# Side-chain choices in a nanobody against phosphoribosyl-AMP cyclohydrolase

Target, phosphoribosyl-AMP cyclohydrolase: MNKLSDYITFNSDGLVPVIAQEYKSNIVLMLAYASKEALDYTVETGKATYFSRSRNKIWCKGEESGNYQQIVDIRIDCDNDTVLYIVKLMGLKAACHTGHKSCFYTSYKENSLIENDKKLYFSPEDVYKK

Starting nanobody, numbered sequentially rather than by an antibody scheme: EVQLLESGGGEVQPGGSLRLSCAASGFEVLFDVMSWYRQAPGKQREWVSTIGVLGSTEYAESVKGRFTISRDNAKNTLYLQMSSLRAEDTAVYYCAKLEYHLSLPGPIVGSWGQGTLVTVKP

Here is the predicted structure of the unmutated complex.
Amino acid sequence: MNKLSDYITFNSDGLVPVIAQEYKSNIVLMLAYASKEALDYTVETGKATYFSRSRNKIWCKGEESGNYQQIVDIRIDCDNDTVLYIVKLMGLKAACHTGHKSCFYTSYKENSLIENDKKLYFSPEDVYKK
Amino acid sequence: EVQLLESGGGEVQPGGSLRLSCAASGFEVLFDVMSWYRQAPGKQREWVSTIGVLGSTEYAESVKGRFTISRDNAKNTLYLQMSSLRAEDTAVYYCAKLEYHLSLPGPIVGSWGQGTLVTVKP
């Protein structure tokens, strides 16, 4: 076995969950899924790549806009069925399509959902104009 | 602005050694896929070696075992250590930053350096 994807236990859909975490800050940015092809592209290019279930194809996040997630390290959990991308945020430095740094910007507190991070790193309208 | 500046070329006897350097600015060599290419007089530019983001290396068959690609992240510099040099290694050597896109069948060179001449004497 020589490829990362050769060590992975994929689910019945041929996918593995992938967590993206920011290098140094350790902020959990997002969770998505990757196919074998997405993992192979990630290792080859150093750009975090996922599988879009809605579009049924691999997706290199931010490849067109320059707002990509540059790979620093890749880790695998103890059961080889979850992957962790340690990344640097490039471009506008936000991982979420809403403009937030992390997709986990909402907290559950006291029986309510409360936005825990209101900072926007970009306007989604500005990104889509490109 | 991405800039790549090669140095370390020169004249060397057969069997000799040289180390080429490529000082990079505008990006971090640690986090990109970097390659060396070379072009002998009258020939097409050919691939020599590639170093990947996570440290994997690949070499053209003609240089395997004699050349070593490496990088120094603190100096943001790519290296090519050349040993057991032969007359056919005479060429201008180019540092290259590779670019990938899902719509392309493979990588392309996004940025080239200006080159450094290596001459292996007869």

All structures and binding effects here are computed predictions, not measurements.

## CDR3 and the flanking loops

The first mutant carries E58→R and H101→K; relative to the starting binder, predicted binding improves. Binder position 58 has no steady contact before or after. K101 keeps the backbone hydrogen bond to target Y41 and the packing against target E63, but gives up histidine's contacts with target E64. Added positive charge may suit this acidic surface, though neither swap can be credited alone. Both pass into the incumbent, the best design so far.

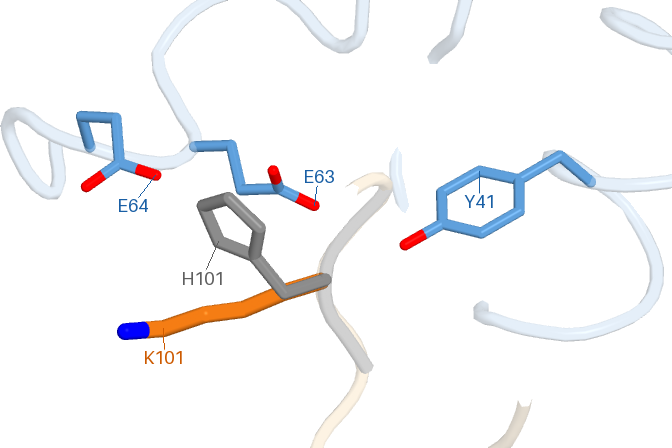
H101→K beside target Y41, E63 and E64, with the old side chain gray, the new one orange and target residues blue. Throughout, dashed lines are the polar contacts of just the one model drawn; a bond that most other predictions lack is treated as absent in the text.

Here is what E99→D with Y100→K does to this binder: it sharply lowers predicted affinity. In the incumbent, E99 only grazes target K47, whereas Y100 lies against target helix residues E44 and T45 and hydrogen-bonds to the former. The mutant cannot be placed reliably, so blaming the lost ring is an inference.

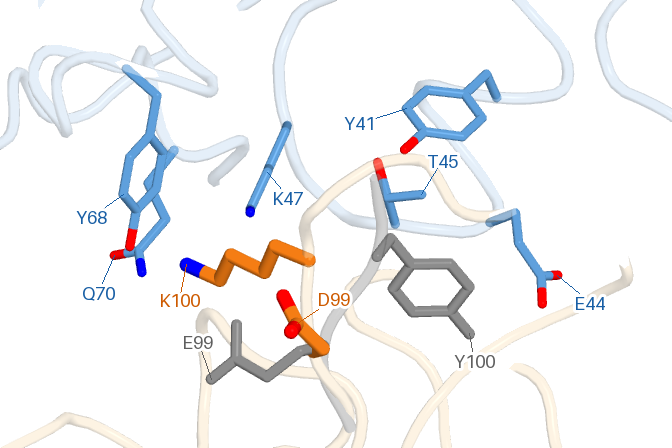
Y100→K and E99→D, laid onto the incumbent's pose near target E44, T45 and K47.

Introducing D32→N and S56→Q raises predicted affinity, and both swaps join the incumbent. N32 gives up a marginal contact with target Q70. Q56, longer than serine, reaches the backbone of target V43 with a hydrogen bond. Binder L54 now also meets that valine, and binder R58 forms a salt bridge with target E44, although binder V53 leaves target I71. Closer engagement of the helix plausibly explains the gain.

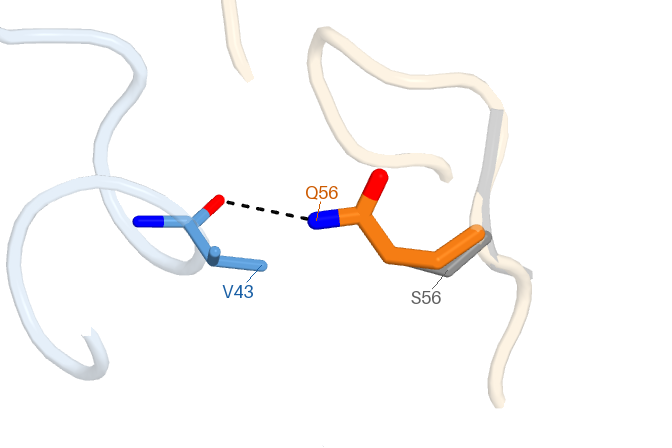
S56→Q beside target V43.

Should the binder carry L102→F and G106→D, its affinity is expected to fall steeply. L102 nestles among target Y41, I58, W59 and C60. F102 loses the tryptophan contact, and binder positions 101 and 102 both lose their backbone hydrogen bonds to target Y41. The ring may be too bulky here, although D106, which makes no steady contact, could also distort the loop.

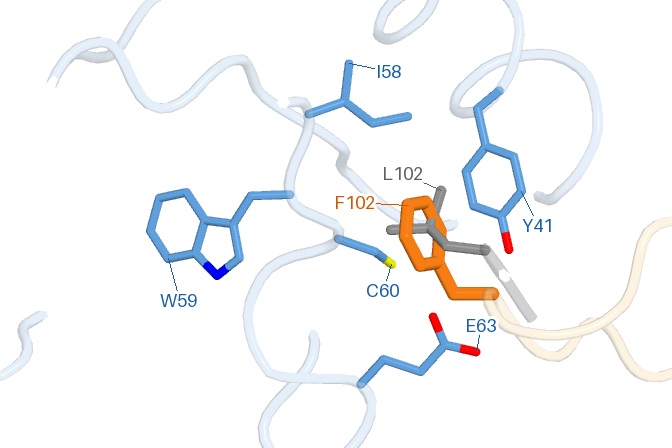
L102→F among target Y41, I58, W59, C60 and E63.

## Around the target helix

The next mutant carries V53→S and Y100→T; relative to the incumbent, predicted binding deteriorates greatly. Binder V53 ordinarily rests on target G46, just past the helix that binder Y100 covers. Small polar replacements probably leave both surfaces poorly covered, but no dependable pose is available to show it.

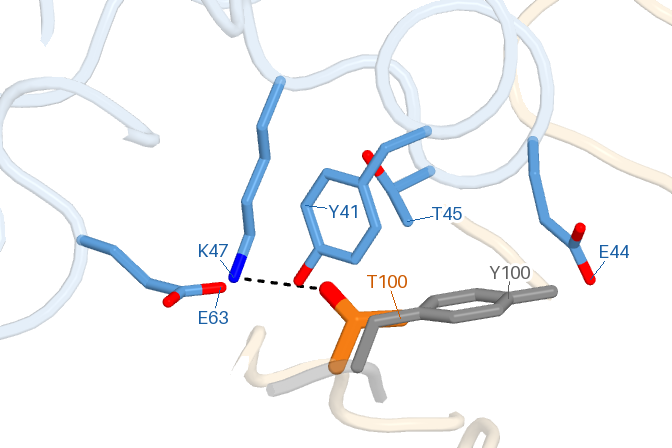
Y100→T near target Y41, E44 and T45.

Together, E28→P and V33→I lower predicted affinity substantially. Proline cannot keep binder E28's salt bridge with target K88, and the larger I33 leans on target E44 instead of T45. Despite some new packing along the helix, binder F31 loses target V72 and K88, and binder Y100 loses its hydrogen bond to target E44. The pair appears to unseat CDR1 from the target's strands.

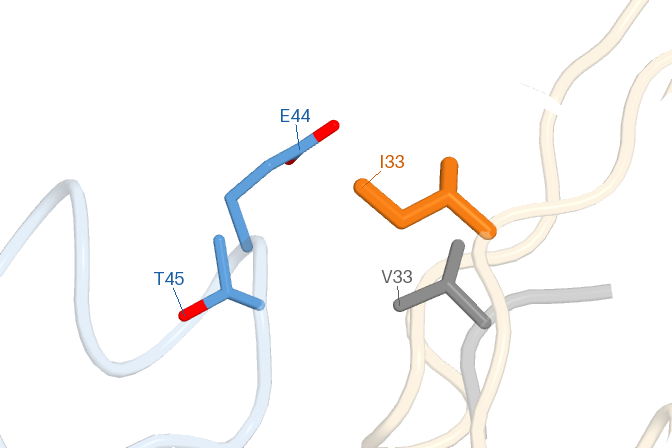
V33→I beside target E44 and T45.

Introducing Q56→P and K101→R decreases computed affinity. Proline has no side-chain donor for the backbone of target V43. R101 keeps the backbone bond to target Y41 and rests against target E63, but brings its positive charge near target K47. Either change could be responsible.

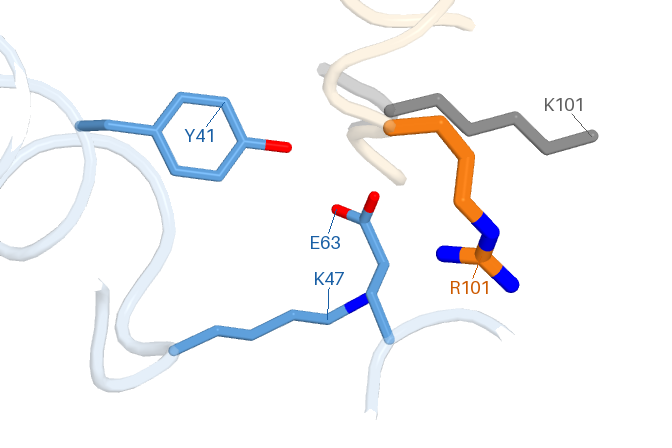
K101→R near target Y41, K47 and E63.

Should the binder carry L54→Y and K101→H, its affinity is predicted to drop markedly. L54 sits against target V43 and I74, a nonpolar site that tyrosine may overfill, while histidine largely removes the positive charge at binder position 101. The mutant's placement is too uncertain to test either explanation.

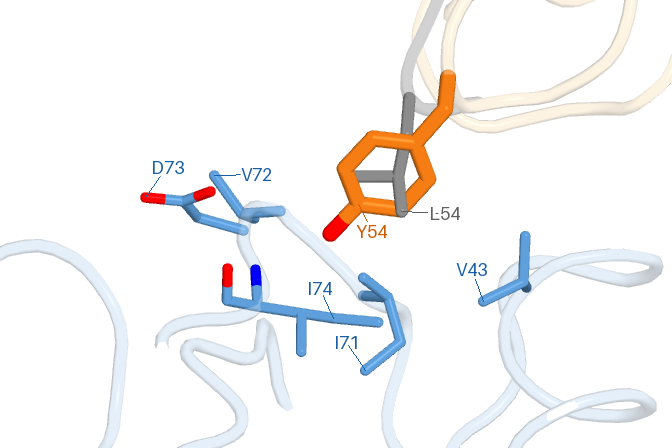
L54→Y near target V43 and the strand from I71 to I74.

## CDR3 and CDR2 along the helix

Another mutant carries R58→K and K101→R; predicted binding stays about the same, and the incumbent stands. Target E44 loses both its salt bridge to binder position 58 and its hydrogen bond to binder Y100, while R101 adds packing against target E63. Either those polar links contribute little or the new packing offsets them.

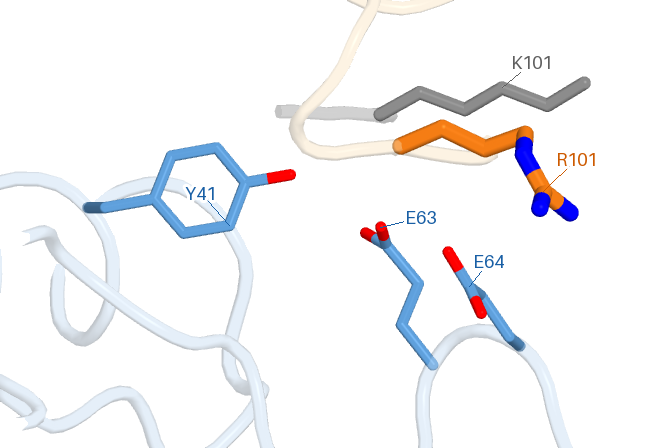
K101→R beside target Y41, E63 and E64.

Here is what Y100→H with K101→R does: it lowers predicted affinity. H100 keeps target T45 and gains a backbone hydrogen bond to target K47, but loses target E44. R101 meets target E63 and hydrogen-bonds to its backbone. Since the previous mutant tolerates this arginine, the smaller ring at position 100 is the likelier cause.

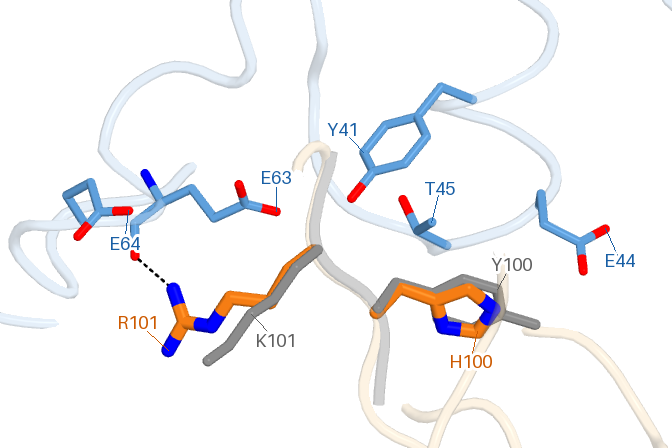
Y100→H and K101→R near target Y41, E44, T45 and E63.

Introducing Q56→F and Y100→H greatly decreases modelled affinity. H100 again leaves target E44, despite making backbone bonds to target Y41 and K47. F56 forfeits the hydrogen bond to target V43 and finds no steady packing in return. The larger loss suggests that phenylalanine adds a cost of its own.

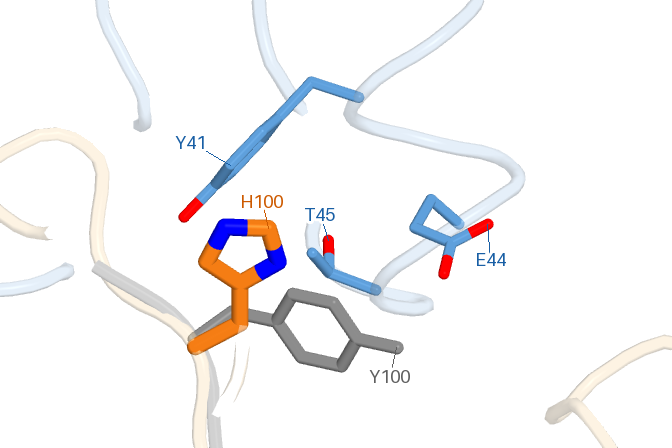
Y100→H beside target Y41, E44 and T45.

Should the binder carry Y100→M and L102→R, its affinity is expected to fall far below the incumbent's. No reliable pose emerges. Methionine removes the ring that covers target E44 and T45, and arginine would put a charge into leucine's largely nonpolar pocket, so both swaps are plausible liabilities.

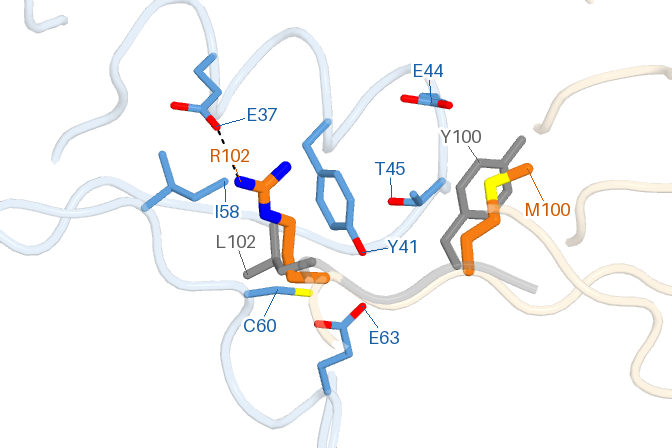
L102→R and Y100→M near target Y41, E44, T45, I58 and C60.

With Q56→N and L102→F, predicted binding deteriorates. The shorter N56 only brushes target V43. F102 keeps both backbone bonds this time but loses target W59 and C60. Binder R58 and Y100 also lose their polar links to target E44, and binder K101 its bond to target Y41. In both mutants containing it, F102 fits the pocket less completely than leucine does.

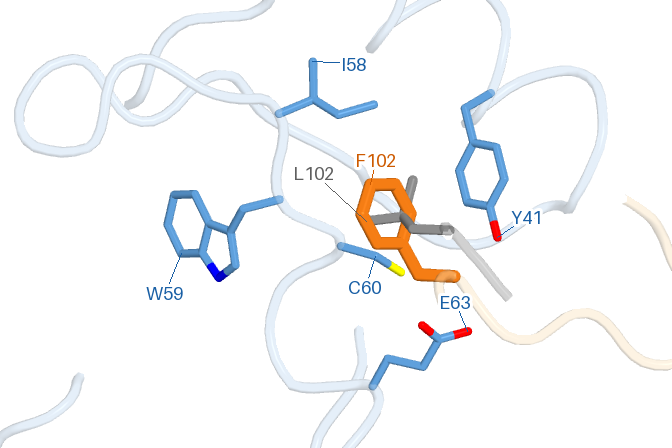
L102→F beside target Y41, I58, W59 and C60.

## CDR1, CDR2 and the target strands

Together, F31→S and R58→Y sharply lower predicted affinity. Binder F31 spans target Q70, V72 and K88, a surface too broad for serine, and tyrosine cannot reproduce R58's salt bridge. Because an earlier mutant loses that bridge at little apparent cost, suspicion falls on S31, though this complex cannot be modelled with confidence.

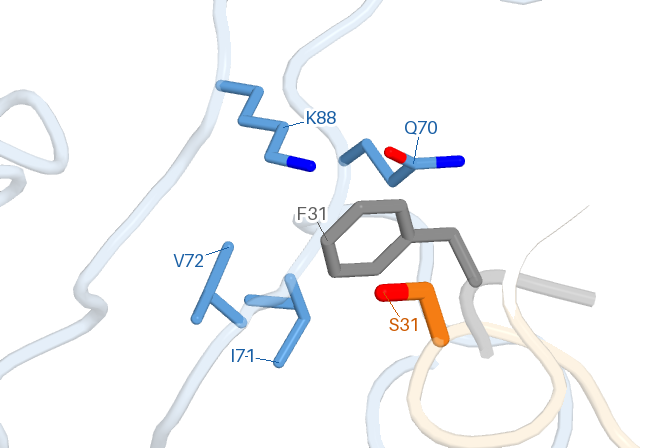
F31→S near target Q70, V72 and K88.

Introducing F31→L and L54→V decreases predicted affinity. L31 retains the ring's partners and makes a backbone hydrogen bond to target Q70. V54 keeps target I74 but no longer reaches target V43, while binder V53 regains target I71. These contacts do not clearly explain the loss; the smaller side chains may simply bury less surface.

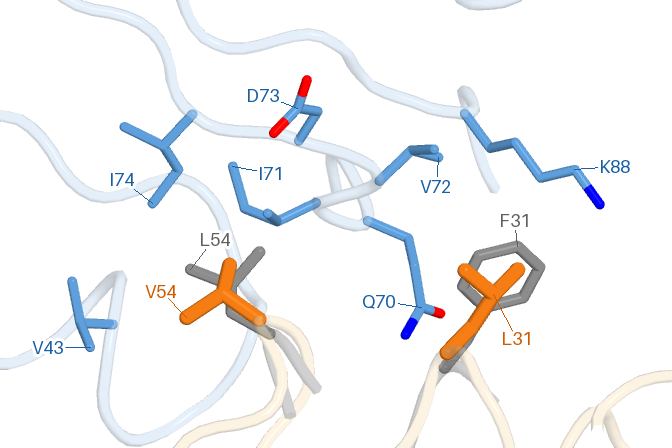
F31→L and L54→V near target V43, Q70, V72, I74 and K88.

Should the binder carry F31→Y and G52→L, its affinity is predicted to rise, and this mutant becomes the incumbent. Y31 keeps an aromatic ring against target Q70, V72 and K88 and makes a backbone bond to the glutamine. L52 lightly touches target V43 and E44, while binder L54 and Q56 lose their contacts with that valine. Fuller coverage of the target may help, but the contacts do not settle which swap matters.

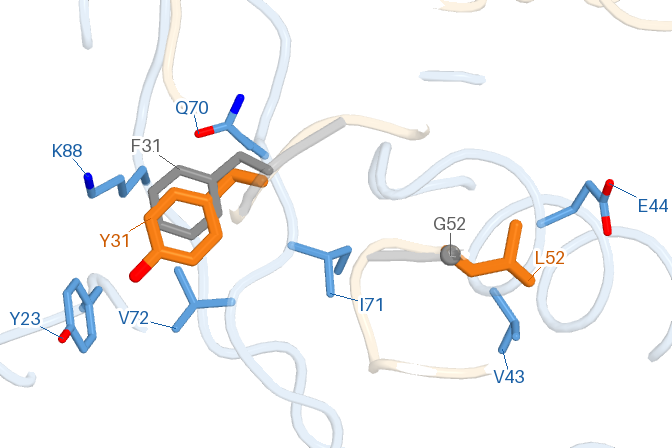
F31→Y and G52→L near target V43, E44, Q70, V72 and K88.

## The whole interface

This last mutant is the best overall, with a confidently modelled interface and far better predicted binding than the start. It carries F31→Y, D32→N, G52→L, S56→Q, E58→R and H101→K.

Final sequence: EVQLLESGGGEVQPGGSLRLSCAASGFEVLYNVMSWYRQAPGKQREWVSTILVLGQTRYAESVKGRFTISRDNAKNTLYLQMSSLRAEDTAVYYCAKLEYKLSLPGPIVGSWGQGTLVTVKP

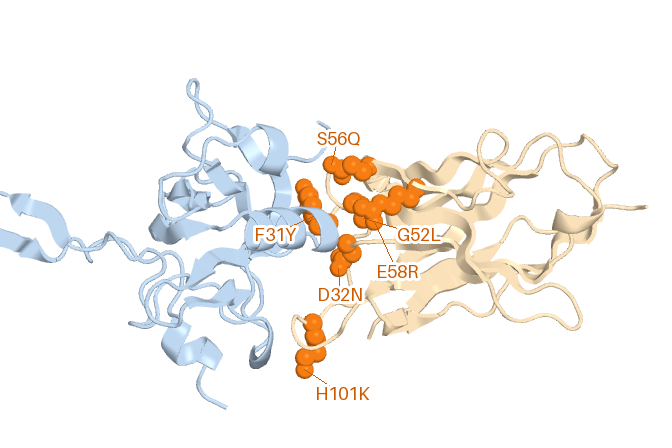
The final complex, with the target pale blue, the binder pale orange and side chains that differ from the start as orange spheres.

The predictions favor a binder that packs with all three loops. In CDR1, that means an aromatic ring at 31 over target Q70, V72 and K88, flanked by E28 for the salt bridge and a compact V33 against target T45. In CDR2, nonpolar V53 covers target G46, and L54 covers target I71 and I74. In CDR3, Y100 lies on target E44 and T45, while L102 fills the pocket of target Y41, I58, W59 and C60.

Around this core, the predictions favor positive side chains at binder positions 58 and 101, near target E44 and E63, with lysine and arginine apparently exchangeable as a pair. Glutamine appears to suit binder position 56, although the final design does without its hydrogen bond. They disfavor mutants that shrink binder residue 31, replace Y100 or L54, put a ring or charge at 102, or introduce proline at 28 or 56. Because every mutant carries two swaps, each single-position preference remains an inference.